# A minibinder against a HemN C-terminal domain-containing protein

The starting design is a 74-residue, three-helix minibinder set against a HemN C-terminal domain-containing protein from Chloroflexota. All structures and binding outcomes here are computed, and none has been tested experimentally.

Target, possibly a single domain of the protein: MFPASSSSSPARPAFPRTPATISALRIDRETEIGETMMMGLRLTREGVSRARFQARFGADFVDIFAEQIARMLDFGLLEWVGEPEDALRLSPRGYLLGNRVFQEFV

Starting binder: SSEEFREMVSMTRFLLRRRLRKLPGASPEQRARLEAALPRLPERFRELLRRRGGRARPEDVLAEVRREVWRELQ

Folding the sequences together gives this model.
Amino acid sequence: MFPASSSSSPARPAFPRTPATISALRIDRETEIGETMMMGLRLTREGVSRARFQARFGADFVDIFAEQIARMLDFGLLEWVGEPEDALRLSPRGYLLGNRVFQEFV
Amino acid sequence: SSEEFREMVSMTRFLLRRRLRKLPGASPEQRARLEAALPRLPERFRELLRRRGGRARPEDVLAEVRREVWRELQ
Repeated sequence: MFPASSSSSPARPAFPRTPATISALRIDRETEIGETMMMGLRLTREGVSRARFQARFGADFVDIFAEQIARMLDFGLLEWVGEPEDALRLSPRGYLLGNRVFQEFV
Repeated sequence: SSEEFREMVSMTRFLLRRRLRKLPGASPEQRARLEAALPRLPERFRELLRRRGGRARPEDVLAEVRREVWRELQ
């Protein structure tokens, strides 16, 4: 468990923007999905949980990234975990070649 | 672990920068605000973990920190 500390954000710039400017910083669902794959694969040994992903995004990442996953499985850089395929993670070789794998999802 | 924490910070920094590069409407001021916010990521992670207690999953913490920083660029 990491220790806690307090923080505060600085004040915003003096020229707030129109609604169009605010929506220019809006993150689309596709970008958030790719980030989730990359972080799950990179940061965890259990990989990205299929059930957890579907609960968060309302979609199965297998359907979203079918070609990328098939390719990385064929190269031996990703592997399924669980029974049946509950989570997708880096294989040991994929861990060594991590950037090659992450490019497929972001 | 301390190695995991460092990787969480590094990855969050990478993804926030990537988001901003992909957005054609980001102003120079918003880009500068992001860069000014990045050194404080470790403190933000520590604060969020304190607030959520010992049961926070890493991916939830990462998503929350990214959302907080992004909101502040407005």

Binder M11, L15 and L62 gather around target M39, in a hydrophobic patch that includes target M38 and L43. Binder R19 and R66 form salt bridges with target E35, while binder L23, Q30 and W70 meet target L25. Every mutation is made in the binder, on the running best.

## Helices 1 and 2 and the C-terminus

Trial 1 makes R33A in helix 2, where the arginine has no lasting target contact. By the model's reckoning, the variant binds about as well as the running best. The pose shifts, alanine also finds no partner, and the mutation is dropped.

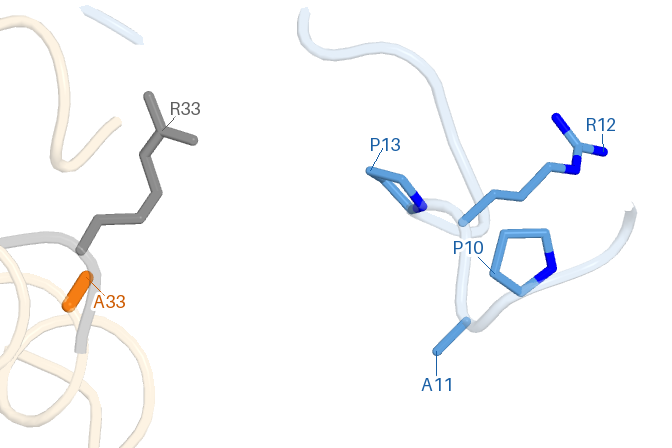
R33A, with the old side chain in gray, the new one in orange, and target P10, A11, R12 and P13 in blue. The close-ups each come from a single predicted structure, whose polar contacts are dashed; the text goes by what most predictions agree on, which may be fewer bonds.

Trial 2 pairs L15N with Q30V. The leucine rests against target E35 and M39, and the glutamine against target L25. The predicted outcome is a decline in binding. No reliable pose emerges. A polar asparagine may suit the methionine patch poorly, but this trial cannot separate the two mutations.

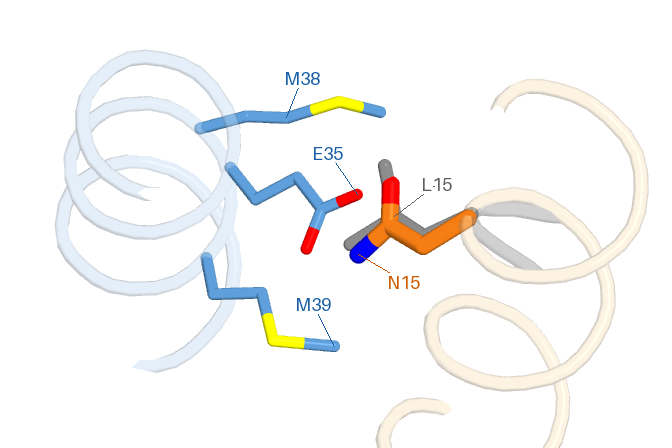
L15N laid onto the earlier pose, with target E35, M38 and M39.

Trial 3 installs Q74L at the last residue, which only grazes target L25. The binder is expected to prove roughly equivalent. Leucine meets target A24 and L25, and binder L23 gains contacts, but the shifted pose loses the salt bridge from binder E59 to target R52. These changes may cancel, and Q74L is not kept.

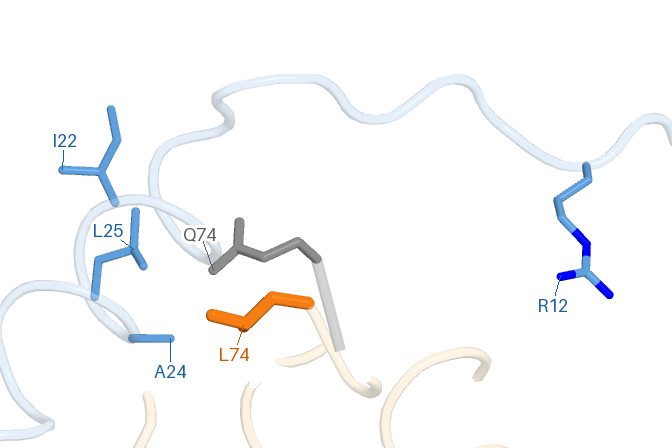
Q74L with target R12, I22, A24 and L25.

Trial 4 combines E72P, at a helix 3 position without steady target contact, and Q74S, at the residue brushing target L25. Predicted recognition of the target deteriorates. The placement becomes uncertain, perhaps because proline disrupts the end of the helix, though serine may contribute.

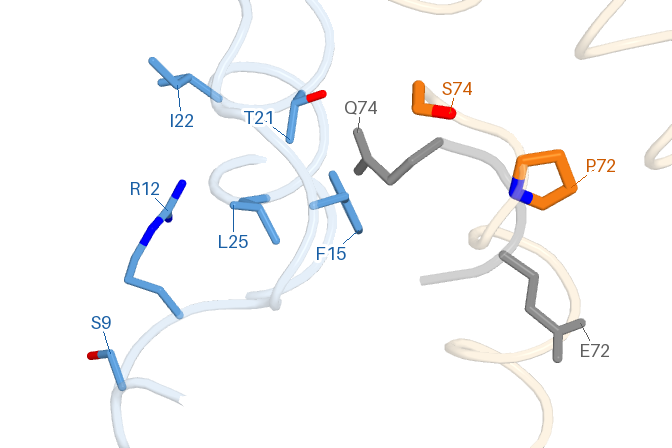
Q74S and E72P with target S9, R12, F15, T21, I22 and L25.

Trial 5 applies R44Y to a helix 2 arginine with no regular partner on the target. Computed binding goes down. There is no dependable pose, and the contacts do not explain why.

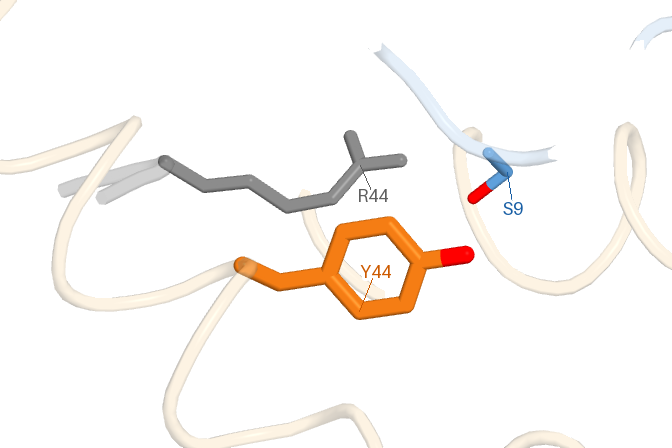
R44Y with target S9.

## The methionine patch and helix 2

Trial 6 makes L62I in helix 3, where leucine lies against target M39 and L43. The modelled hold on the target loosens. No convincing pose remains. Isoleucine is similarly hydrophobic but branches nearer the backbone, so shape or helix preference probably matters here.

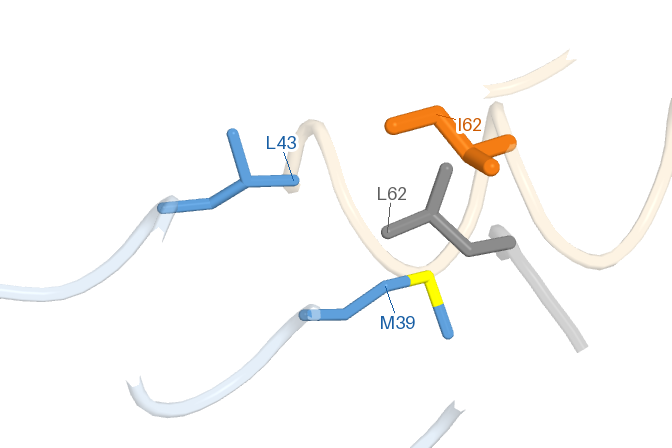
L62I with target M39 and L43.

Trial 7 tries R44I, again replacing the arginine that lacks steady target contact. The model rates this variant a weaker binder than the running best. Its placement is unresolved. Both hydrophobic replacements fare worse, suggesting that arginine supports the binder's own fold or polar surface.

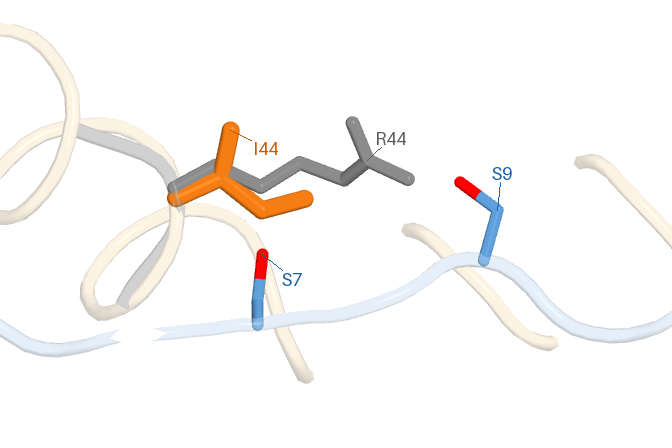
R44I laid onto the earlier pose, with target S7 and S9.

Trial 8 brings together M11L and R19Y. The methionine touches target M38, M39, R42 and L43, while the arginine touches target I27 and pairs with target E35. The computed result is a decline in binding. No trustworthy pose is found. Tyrosine cannot preserve the salt bridge and leucine may fit the patch differently, so either could be responsible.

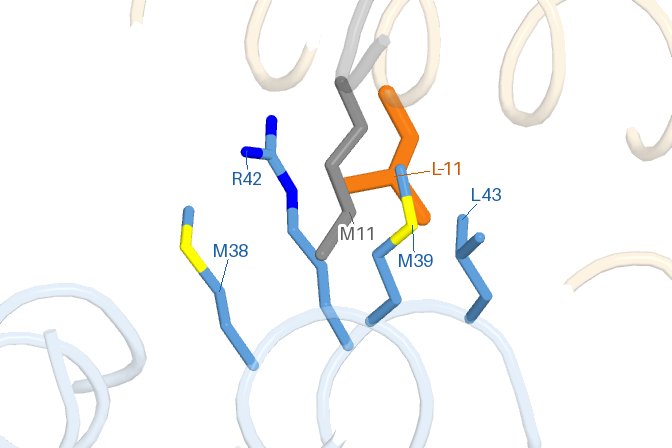
M11L laid onto the earlier pose, with target M38, M39, R42 and L43.

## Around target L25, E35 and M39

Trial 9 installs Q30V alone, replacing the glutamine that leans on target L25. The variant is predicted to be a superior binder and replaces the starting design as the running best. Valine only skims target L25. The pose shifts, separating binder M11 from target M38 and binder R57 and E59 from target R52, so the contacts do not explain the gain. The result does point to L15N as the likely liability in trial 2.

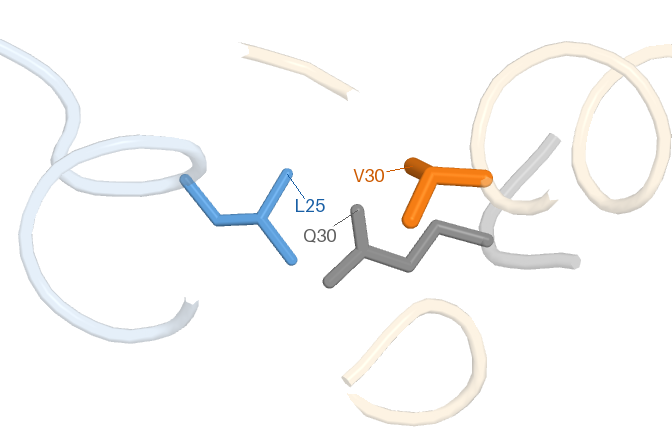
Q30V with target L25.

Trial 10 makes R66V, replacing an arginine that pairs with target E35 and touches target M39. Recognition of the target is expected to continue largely unaltered. Valine has no lasting contact, and binder L15 loses target M39, but binder M11 regains target M38. The salt bridge seems dispensable in this setting, though the running best keeps R66.

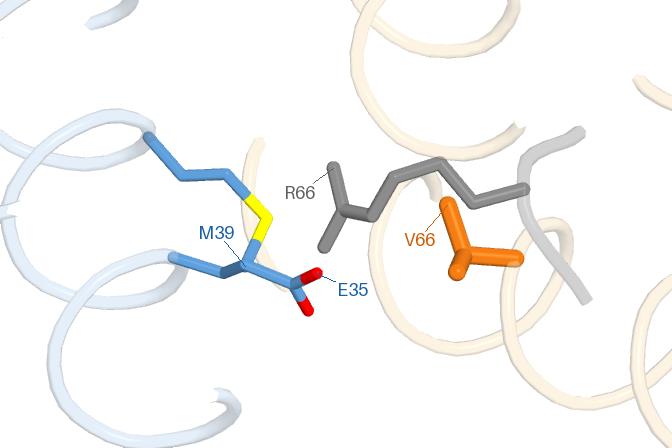
R66V with target E35 and M39.

Trial 11 applies M11F and R51E. The methionine now touches target M39, R42, L43 and F102, while the arginine has no steady partner. Predicted binding goes up, and both mutations carry forward. Phenylalanine covers target M38, M39, R42 and L43, and binder E51 stays off the interface. Binder M8 also reaches target L43, and binder R57 returns to target R52. The aromatic ring plausibly fills the patch better, but neither mutation is tested alone.

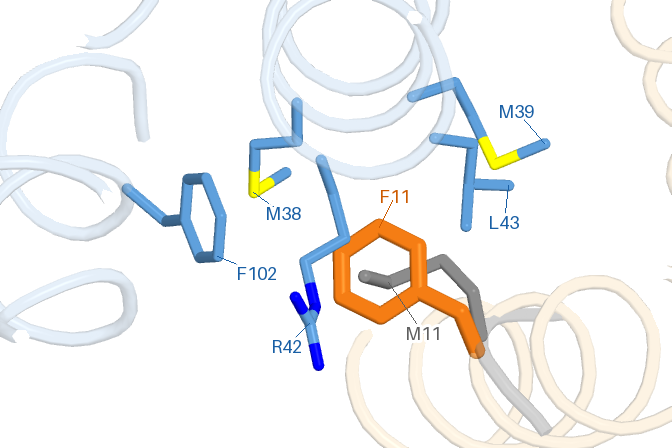
M11F, with the old binder laid onto the new pose, beside target M38, M39, R42, L43 and F102.

## Helix 3 and the loop before it

Trial 12 makes R55S at a loop arginine without persistent target contact. The computed hold on the target is essentially unchanged. Serine likewise engages nothing, consistent with a position outside the interface, and is not kept.

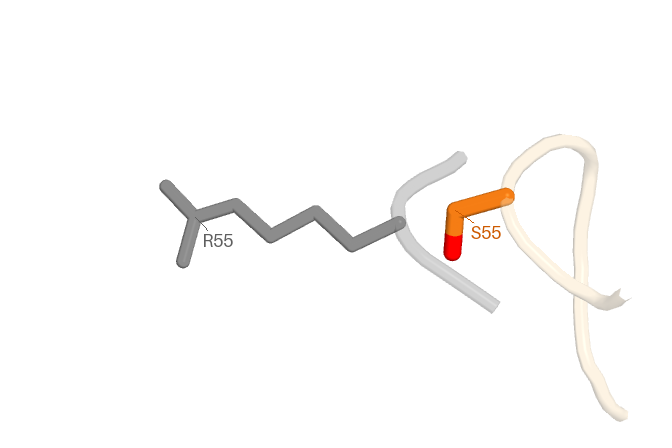
R55S, with no target residue close enough to draw.

Trial 13 introduces V65A at a helix 3 valine that has no stable contact with the target. By the model's estimate, the variant binds more weakly than the running best. Alanine makes no steady contact either, but the pose shifts and binder R66 trades packing against target E35 for target M39. Valine may help brace the helical bundle.

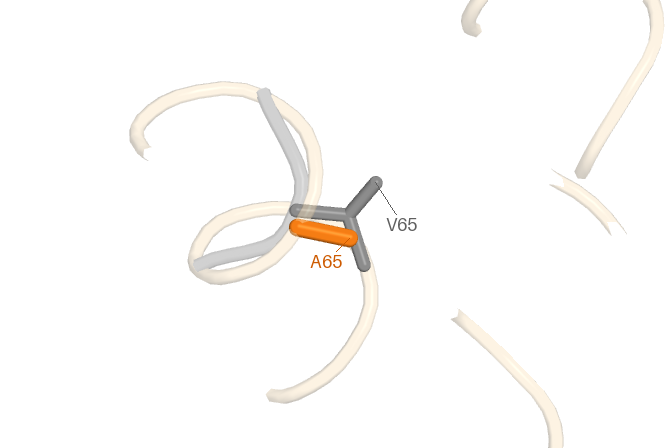
V65A, with the old binder laid onto the new pose and no target residue close enough to draw.

Trial 14 makes E59I, replacing a glutamate that now sits near the like charge of target E46. The predicted outcome is an improvement in binding, and the mutation is kept. Isoleucine settles against target M39, L43 and T44, although binder R66 loses its packing against target E35. The gain likely comes from relieving repulsion while covering more of the hydrophobic patch.

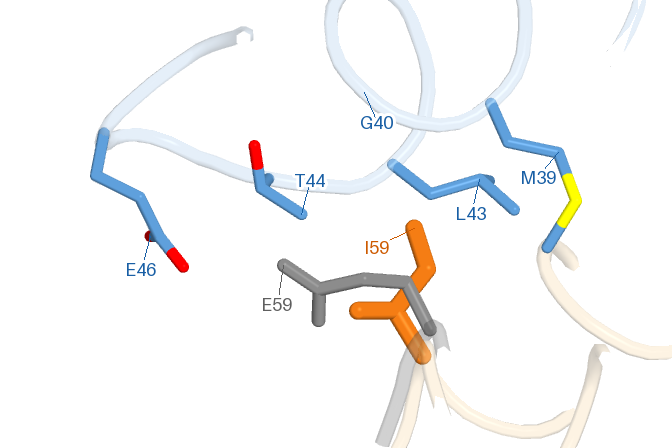
E59I with target M39, G40, L43, T44 and E46.

## The binder's loops and neighboring helices

Trial 15 installs L23F and R33E. The leucine touches target L25, and the arginine now lies near another positive residue, target R17. The binder is expected to prove superior, and both mutations join the running best. Phenylalanine spreads across target A24, L25, R26 and I27, while glutamate forms a salt bridge with target R17. Binder R66 also pairs with target E32, though it approaches target R56. Broader packing and charge reversal may both help, in unknown shares.

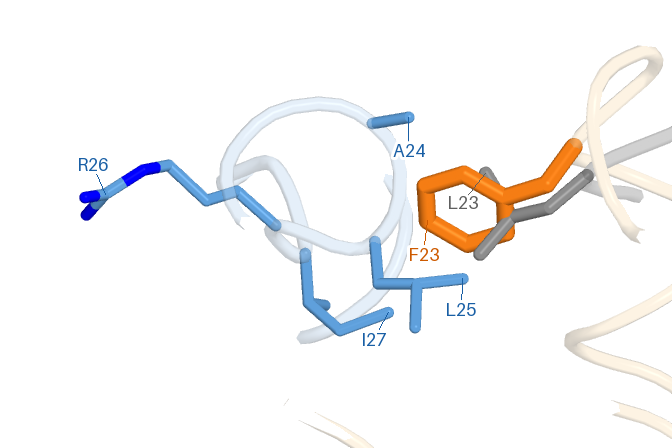
L23F with target A24, L25, R26 and I27.

Trial 16 combines L15Y and R57N. The leucine contacts target E35, M38 and M39, while the arginine pairs with target E46 and lies against target R52. Modelled recognition of the target deteriorates sharply. No credible pose is obtained. Tyrosine may crowd the leucine's site, and asparagine gives up a salt bridge, but their effects cannot be separated.

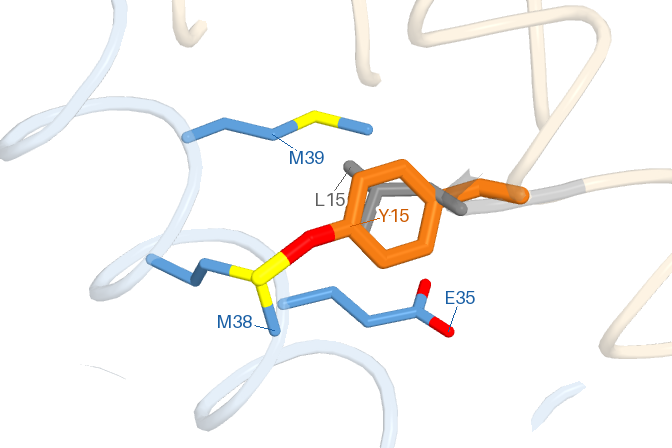
L15Y with target E35, M38 and M39.

## The whole interface

The overall best is the trial 15 design, carrying M11F, L23F, Q30V, R33E, R51E and E59I. It is predicted to bind far better than the start, and its interface is modelled with confidence.

Final binder: SSEEFREMVSFTRFLLRRRLRKFPGASPEVRAELEAALPRLPERFRELLRERGGRARPIDVLAEVRREVWRELQ

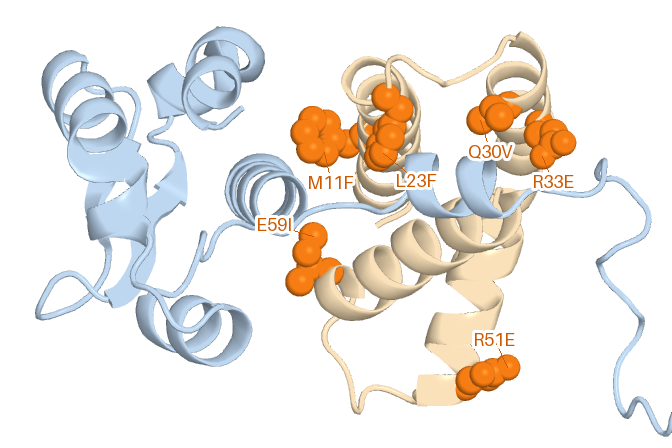
The final complex, with the target in pale blue, the binder in pale orange and side chains that differ from the start as orange spheres.

The predictions favor hydrophobic coverage of two target surfaces. Binder F11, L15, I59 and L62 cover the patch formed by target M38, M39 and L43, with an aromatic ring at 11 and aliphatic side chains at the rest. Binder F23 and W70 lay aromatic rings against target L25 and I27, with the small V30 alongside. Complementary charges border these surfaces: binder R19 and R66 face target E32 and E35, binder E33 faces target R17, and binder R57 faces target E46. Binder R66 appears replaceable in an earlier design, and the preferences at binder positions 11, 15, 19, 23, 33 and 57 rest on paired mutations.

The predictions argue against a negative charge at binder position 59, isoleucine at 62, and probably a polar or bulky residue at 15 or proline at 72. They also favor keeping binder R44 and V65, which seem to matter without steadily touching the target.